Student: The target is the ribonuclease P protein component from Geobacteraceae.

Target sequence: MTCGFPKEERLLKRPDFISLSAGGKKFPSSNFLVIVRKNHLGHPRVGLTVSRKVGNAVVRNRVKRLIREFFRMNKSLFDEADHSIIAKPGASHLDFRTVSAELVKVLSRAHAKL

Starting minibinder sequence: MRIRFVLTREEADLFFALLRRFAEADKELRSELENLPIRKARRVSRGGPDHVELTVDVANEEVADEIYIIIALAEMDDD

A model of the two together, with the target as the first chain:
């Protein structure tokens, strides 16, 4: 798999986000919530959600870019599962190093318990 | 702790529907989600949709996390 984030690896539709969020296992960290549920697709799917509570459009787009960069560089940490990554308000001012360190820890916990 | 946020009327309707669904799905949090203290204040705009300001008092971070999830889902575009 390349460093890209192709459409097949994305969770895009609101009903899919709702289904995962209601039924998946939730793993909190200081600035993120990661919700996971096994799939049988042979690859991960990842959806990103950054509420208006995190900040304005510029801030939210920056947070989304940091998470996408993390996924592209760390695909091996994602398993055959659907993932929803939700930013908490504290995420508004994080740099990539902090985002990466926190997501590594929470994803490690999540996949140990699947 | 206190979470304050603004939704359109349609988003607020979805927020309350999702809150009910999450309470039904999570036996451990059901009572807390069903009995959340929620206050509403209406924001009226002449040129746009009505907005609702919601204030939710949460007892702990686990409930706060559920509320952040539901806010995020309610804010999603409907495509």

Every structure and outcome here is a prediction, and none comes from measurement.

What happens in the first trial, with binder substitutions R21→Q and E75→Q?

Tutor: The design ranks far worse than the start. In helix 3, Q75 still hydrogen bonds to the backbone of target R52, but loses the salt bridge to that residue and the hydrogen bond to target S51. In helix 1, Q21 largely lets go of target I18. Either loss could matter, and the start remains the best design so far.

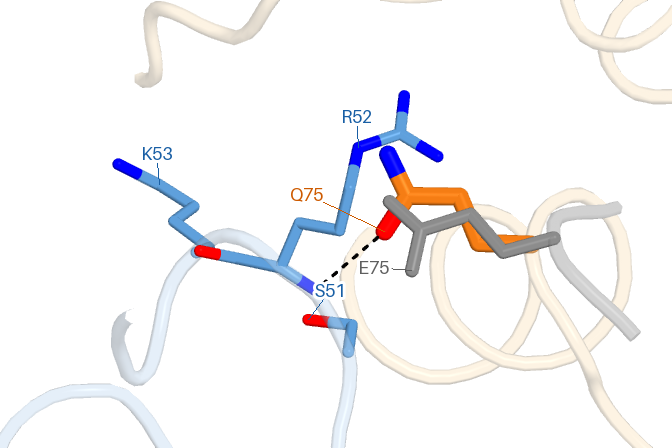
E75→Q beside target S51, R52 and K53, with the old side chain gray, the new one orange and target residues blue. The close-ups each come from a single predicted structure, whose polar contacts are dashed; the text follows the consensus of the predictions, so the two can differ.

Student: What about E66→Q, A72→Q and L73→M, all in helix 3?

Tutor: They are predicted to destabilize the complex greatly. Q66 loses the salt bridge to target K26, and M73 leaves target F17. Where A72 touches only target T49, Q72 also reaches V50, S51 and I86 and hydrogen bonds to the target backbone. More contacts need not mean a better fit, and glutamine may crowd this spot.

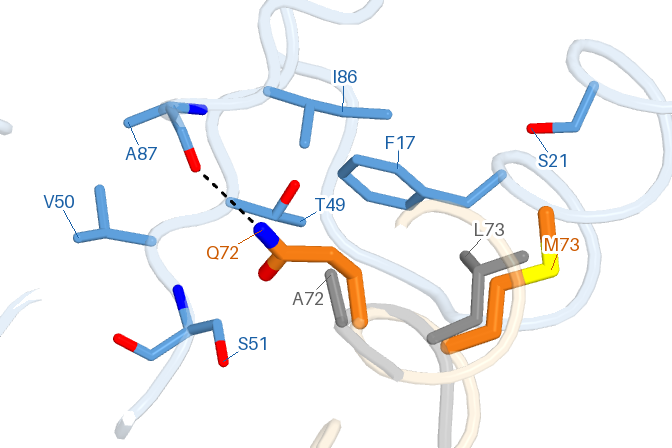
A72→Q and L73→M near target F17, T49, S51, I86 and A87.

Student: How do I69→V, M76→F and D78→E fare?

Tutor: They rank worse. I69 in helix 3 rests against target K26, L33, I35 and I86, while the shorter valine reaches only the last two, perhaps underfilling this largely hydrophobic patch. In the binder's tail, F76 trades target T49 for K13, and E78 only grazes target R14.

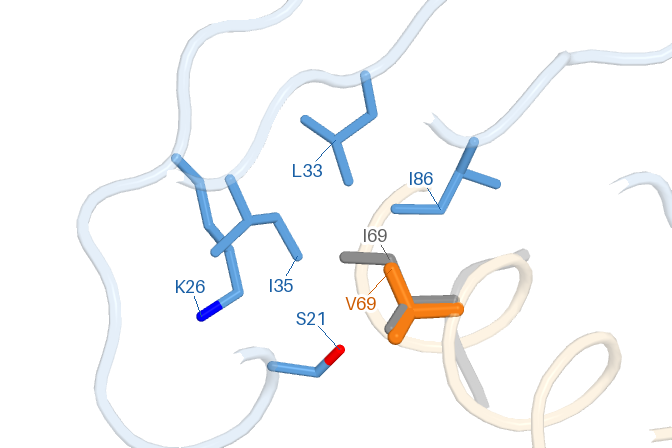
I69→V among target S21, K26, L33, I35 and I86.

Student: And swapping acids, with E75→D and D77→E?

Tutor: The ranking is essentially unchanged, so neither is kept. D75 loses the salt bridge to target R52 but retains hydrogen bonds to target S51 and the R52 backbone, suggesting that this bridge is dispensable. Binder position 77 makes little contact either way.

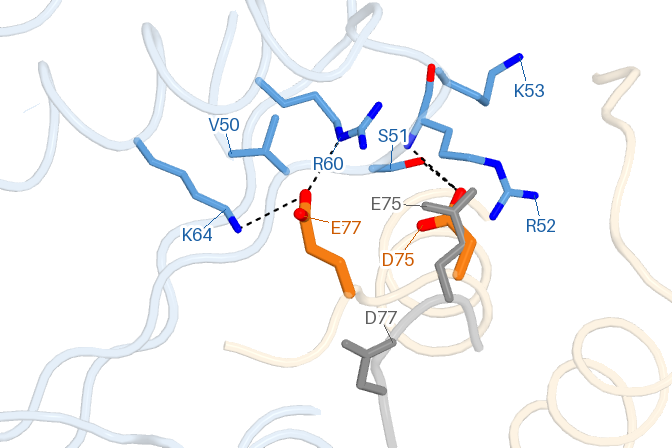
E75→D and D77→E with target S51, R52, R60 and K64.

Student: What comes of E66→S, Y68→V and E75→Q?

Tutor: This trial ranks worse. S66 gives up the salt bridge to target K26, position 68 shifts from target P89 to L33, and Q75 touches target R52 without any polar bonds. Elsewhere, binder F5 and V6 in strand 1 lose their hold on target K53 and R52, and binder L14 leaves target R14, so the cause is hard to locate.

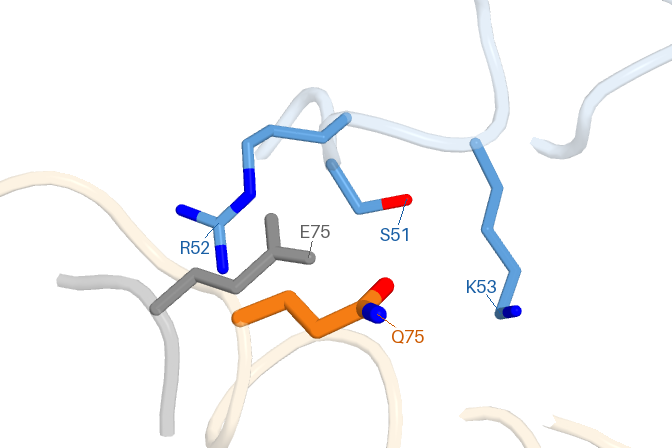
E75→Q alongside target S51, R52 and K53.

Student: What do R4→H and A72→L do?

Tutor: They are predicted to destabilize the complex severely. L72 spreads from target T49 onto S51 and I86. Meanwhile, strand 1 loses its backbone hydrogen bonds to target R52 and K53, and binder D65 loses its salt bridge to target K88. Bulk at 72 may push the partners out of alignment, though H4 could contribute.

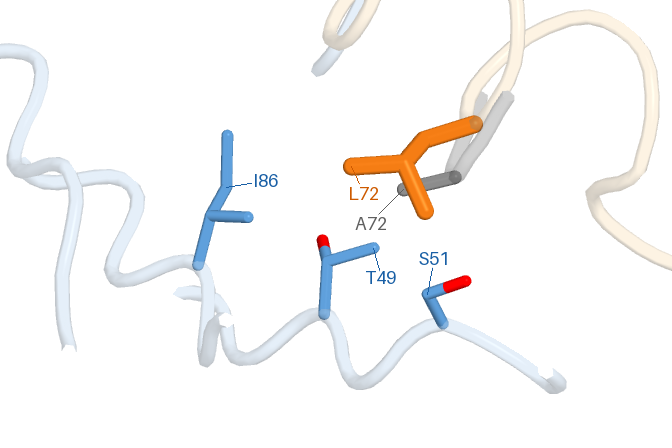
A72→L against target T49, S51 and I86.

Student: How about E11→I, L18→Y and D79→N?

Tutor: That combination ranks far worse. In helix 1, isoleucine cannot replace the salt bridge from E11 to target R52, and the backbone bonds between strand 1 and the target disappear too. Y18 gains a hydrogen bond to target R14, apparently too little to compensate. Binder position 79 makes no lasting contact before or after.

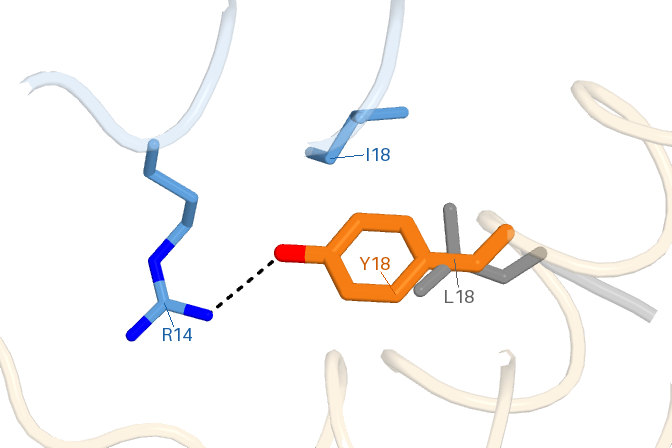
L18→Y with target R14 and I18.

Student: And L18→M with E66→Y?

Tutor: The pair ranks worse. M18 keeps leucine's contact with target I18, while Y66 lies against target K26 without the former salt bridge. Binder L14 also loses target R14. These contacts do not single out a cause.

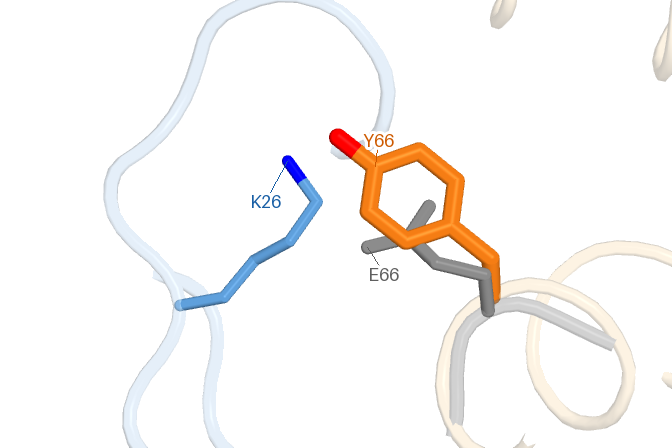
E66→Y next to target K26.

Student: What is the result of V6→Q, E66→D and E75→H?

Tutor: They are predicted to destabilize the complex. D66 preserves the salt bridge to target K26, and H75 hydrogen bonds to target R52, though no longer to S51. Q6 loses the backbone hydrogen bond to target R52. A side chain can influence such a bond by changing how its strand sits, which may be happening here.

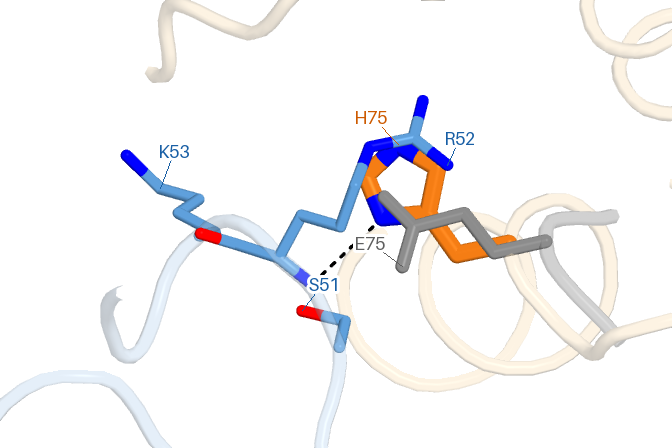
E75→H beside target S51, R52 and K53.

Student: Where do R4→F and E11→L land?

Tutor: They rank far worse. F4 retains the backbone hydrogen bond to target K53, which does not require an arginine. L11, however, loses the salt bridge to target R52, and binder F5 and V6 lose their contacts as well. A reasonable inference is that E11 helps hold this stretch of the target beside strand 1.

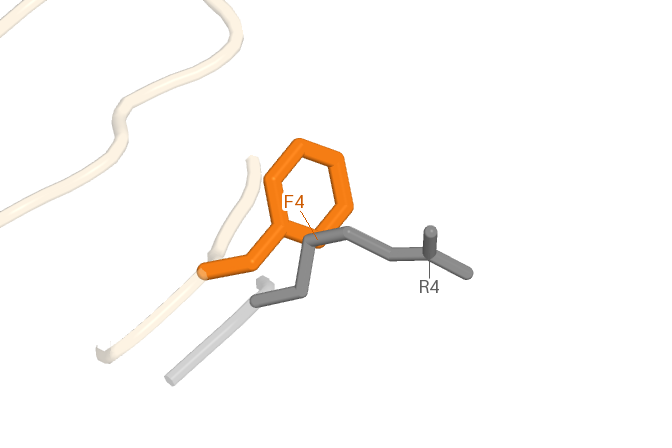
R4→F, with no target residue near enough to be drawn.

Student: What about L14→D, Y68→L and D77→L?

Tutor: The design ranks about level with the start, which stays in place. D14 replaces nonpolar contact with target R14 by a salt bridge, plausible because arginine offers both a carbon chain and a charged tip. Position 68 moves from target P89 to I86 and K88, and L77 stays peripheral. The substitutions may each be tolerated, or their effects may cancel.

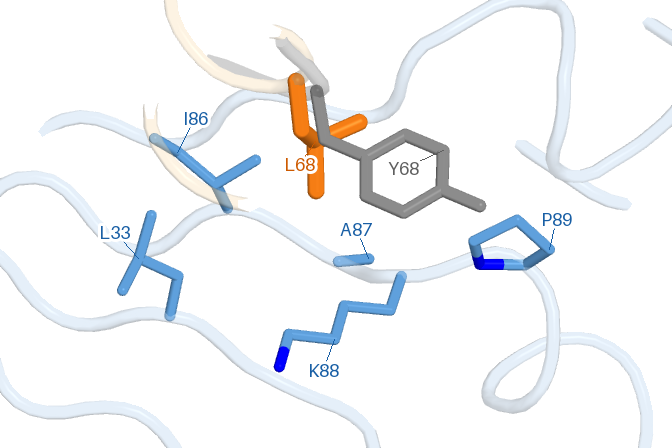
Y68→L near target L33, I86, A87, K88 and P89.

Student: And E11→N together with R21→D?

Tutor: These are predicted to destabilize the complex strongly. Neither new residue engages the target, so the salt bridge to its R52 and the contact with its I18 both go. Binder F5 and V6 again lose their contacts, and binder F22 slips off target A22.

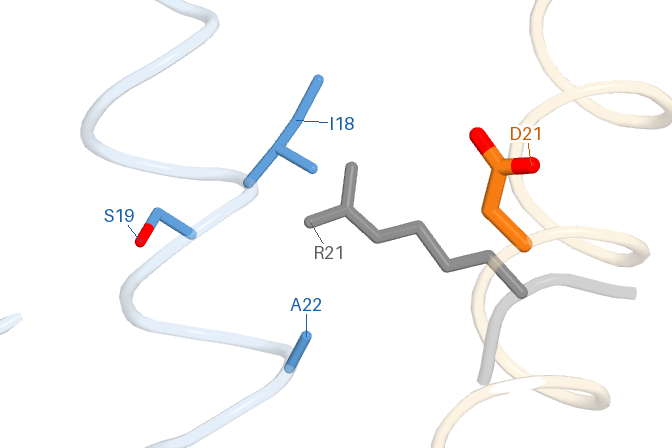
R21→D with target I18, S19 and A22.

Student: How does the trial with L7→W, I69→N and E75→V turn out?

Tutor: It ranks far worse, and the binder's placement is too uncertain to read new contacts. On chemistry alone, N69 would put a polar group against target L33, I35 and I86, while V75 could not make glutamate's side-chain hydrogen bonds. W7 adds bulk to strand 1, where leucine only skims target R52.

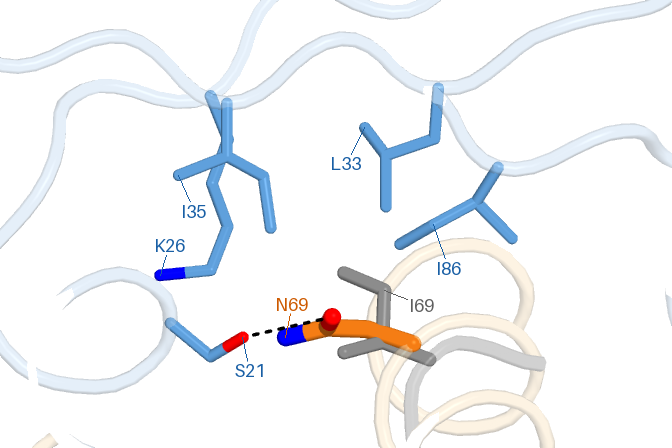
I69→N with target S21, K26, L33, I35 and I86.

Student: What follows from D65→Y, L73→I and D78→A?

Tutor: The result ranks worse. In helix 3, Y65 adds contact with target P28 but sacrifices the salt bridge to target K88. I73 keeps target F17 and I18 and adds R14, from which binder A78 mostly withdraws. Removing two acids near basic target residues may outweigh the added contacts.

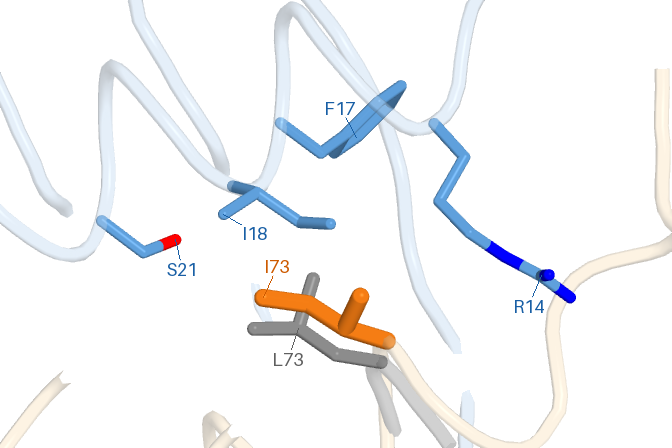
L73→I among target R14, F17, I18 and S21.

Student: What about E11→D, L18→F and R21→I in helix 1?

Tutor: A large destabilization of the complex is predicted. D11 keeps the salt bridge to target R52, yet binder V6 loses its backbone bond to that residue, so charge alone may not suffice. F18 reaches target R14 as well as I18, while binder L14 loses R14 and I21 scarcely meets I18. Any of the three could be responsible.

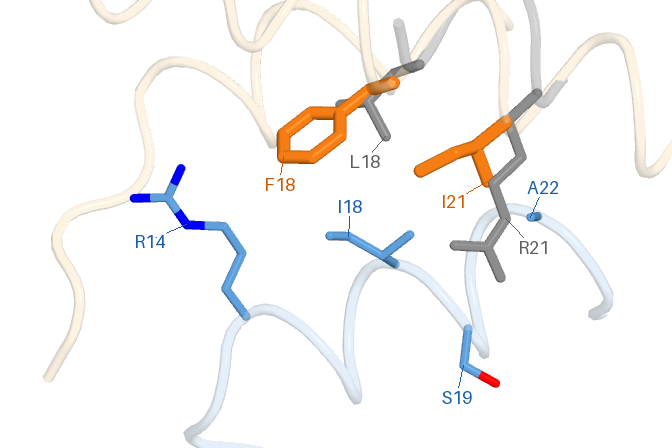
L18→F and R21→I near target R14, I18, S19 and A22.

Student: How do A72→S and D77→P compare?

Tutor: They rank better, and both carry forward into the best design so far. S72 touches target T49 just as alanine does, and P77, like aspartate, hardly meets target R14, so these contacts do not explain the gain. Serine may be small enough to fit, and proline may restrain the tail, but their effects cannot be separated.

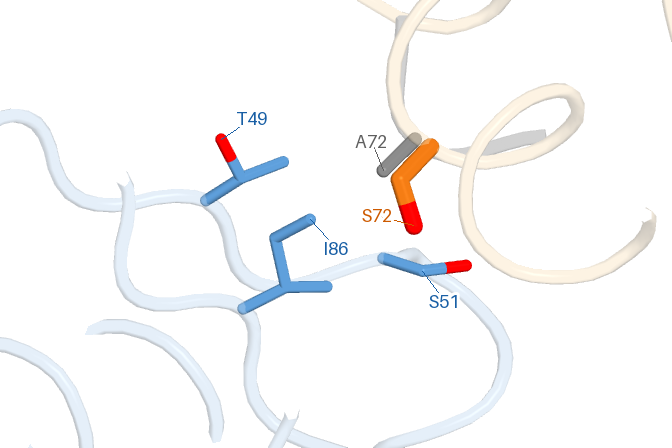
A72→S beside target T49, S51 and I86.

Student: On that design, what do F5→V, L14→F and D78→P do?

Tutor: They are predicted to stabilize the complex further, and all three are kept. F14 spans target R14 and I18, where leucine meets only R14. That broader contact may offset several losses: V5 mostly leaves target K53, P78 gives up the salt bridge that D78 makes to target R14 in the preceding design, and binder E75 loses its bridge to target R52. A second proline might also stiffen the tail.

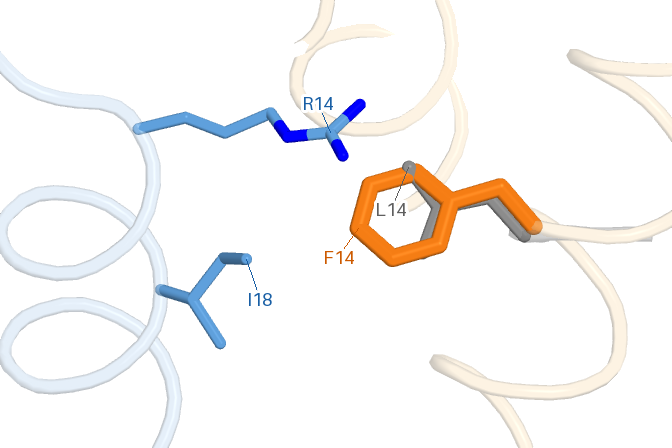
L14→F against target R14 and I18.

Student: And adding D26→N and E66→I?

Tutor: The ranking hardly moves against the best design so far, and neither is adopted. Binder loop position 26 has no persistent target contact in either form. I66 loses both the packing and the salt bridge with target K26, suggesting that this pairing is not essential.

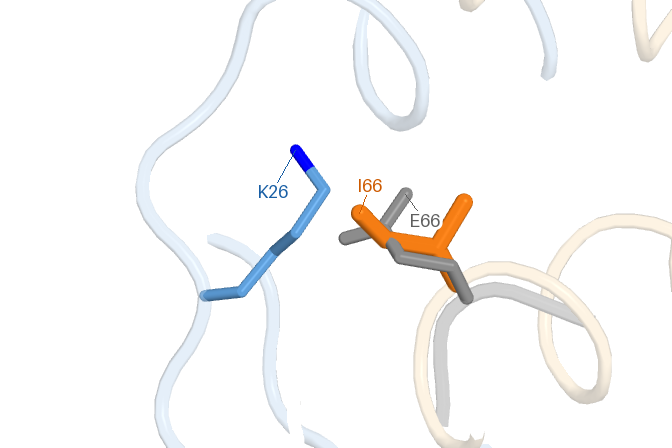
E66→I with target K26.

Student: Which design is best overall?

Tutor: The one carrying F5→V, L14→F, A72→S, D77→P and D78→P. It ranks better than the start, and its interface is predicted with confidence.

Final sequence: MRIRVVLTREEADFFFALLRRFAEADKELRSELENLPIRKARRVSRGGPDHVELTVDVANEEVADEIYIIISLAEMPPD

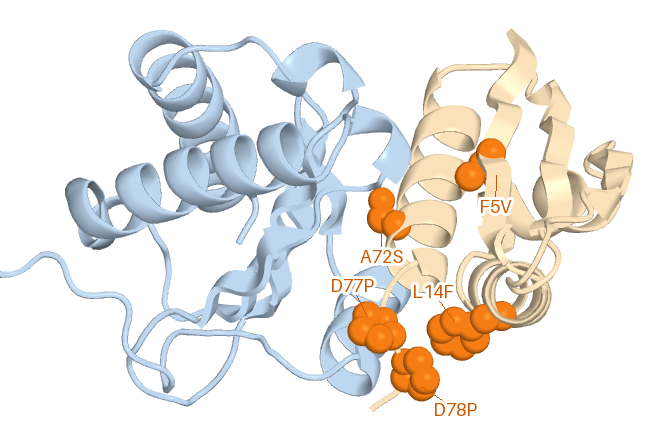
The whole final complex, with the target pale blue, the binder pale orange and side chains that differ from the start as orange spheres.

Student: So what does this target want from a binder?

Tutor: The predictions favor a hydrophobic center with polar anchors beside it, although every trial combines substitutions, so individual roles are inferred. Binder F14, L18, F22, L73 and M76 cover the target helix from R14 to A22. I69 supplies a branched nonpolar side chain for target L33, I35 and I86, with binder Y68 lying alongside.

Around target S51, R52 and K53, the favored designs keep glutamate at 11, a hydrogen-bonding acid at 75 and backbone bonds from positions 4 and 6. Binder D65 pairs with target K88, while the acid at 66 looks more negotiable. A small residue at 72 and prolines at 77 and 78 accompany the gains.

The predictions argue against enlarging 72, making 69 smaller or polar, replacing E11 or R21, and loosening strand 1 from target R52.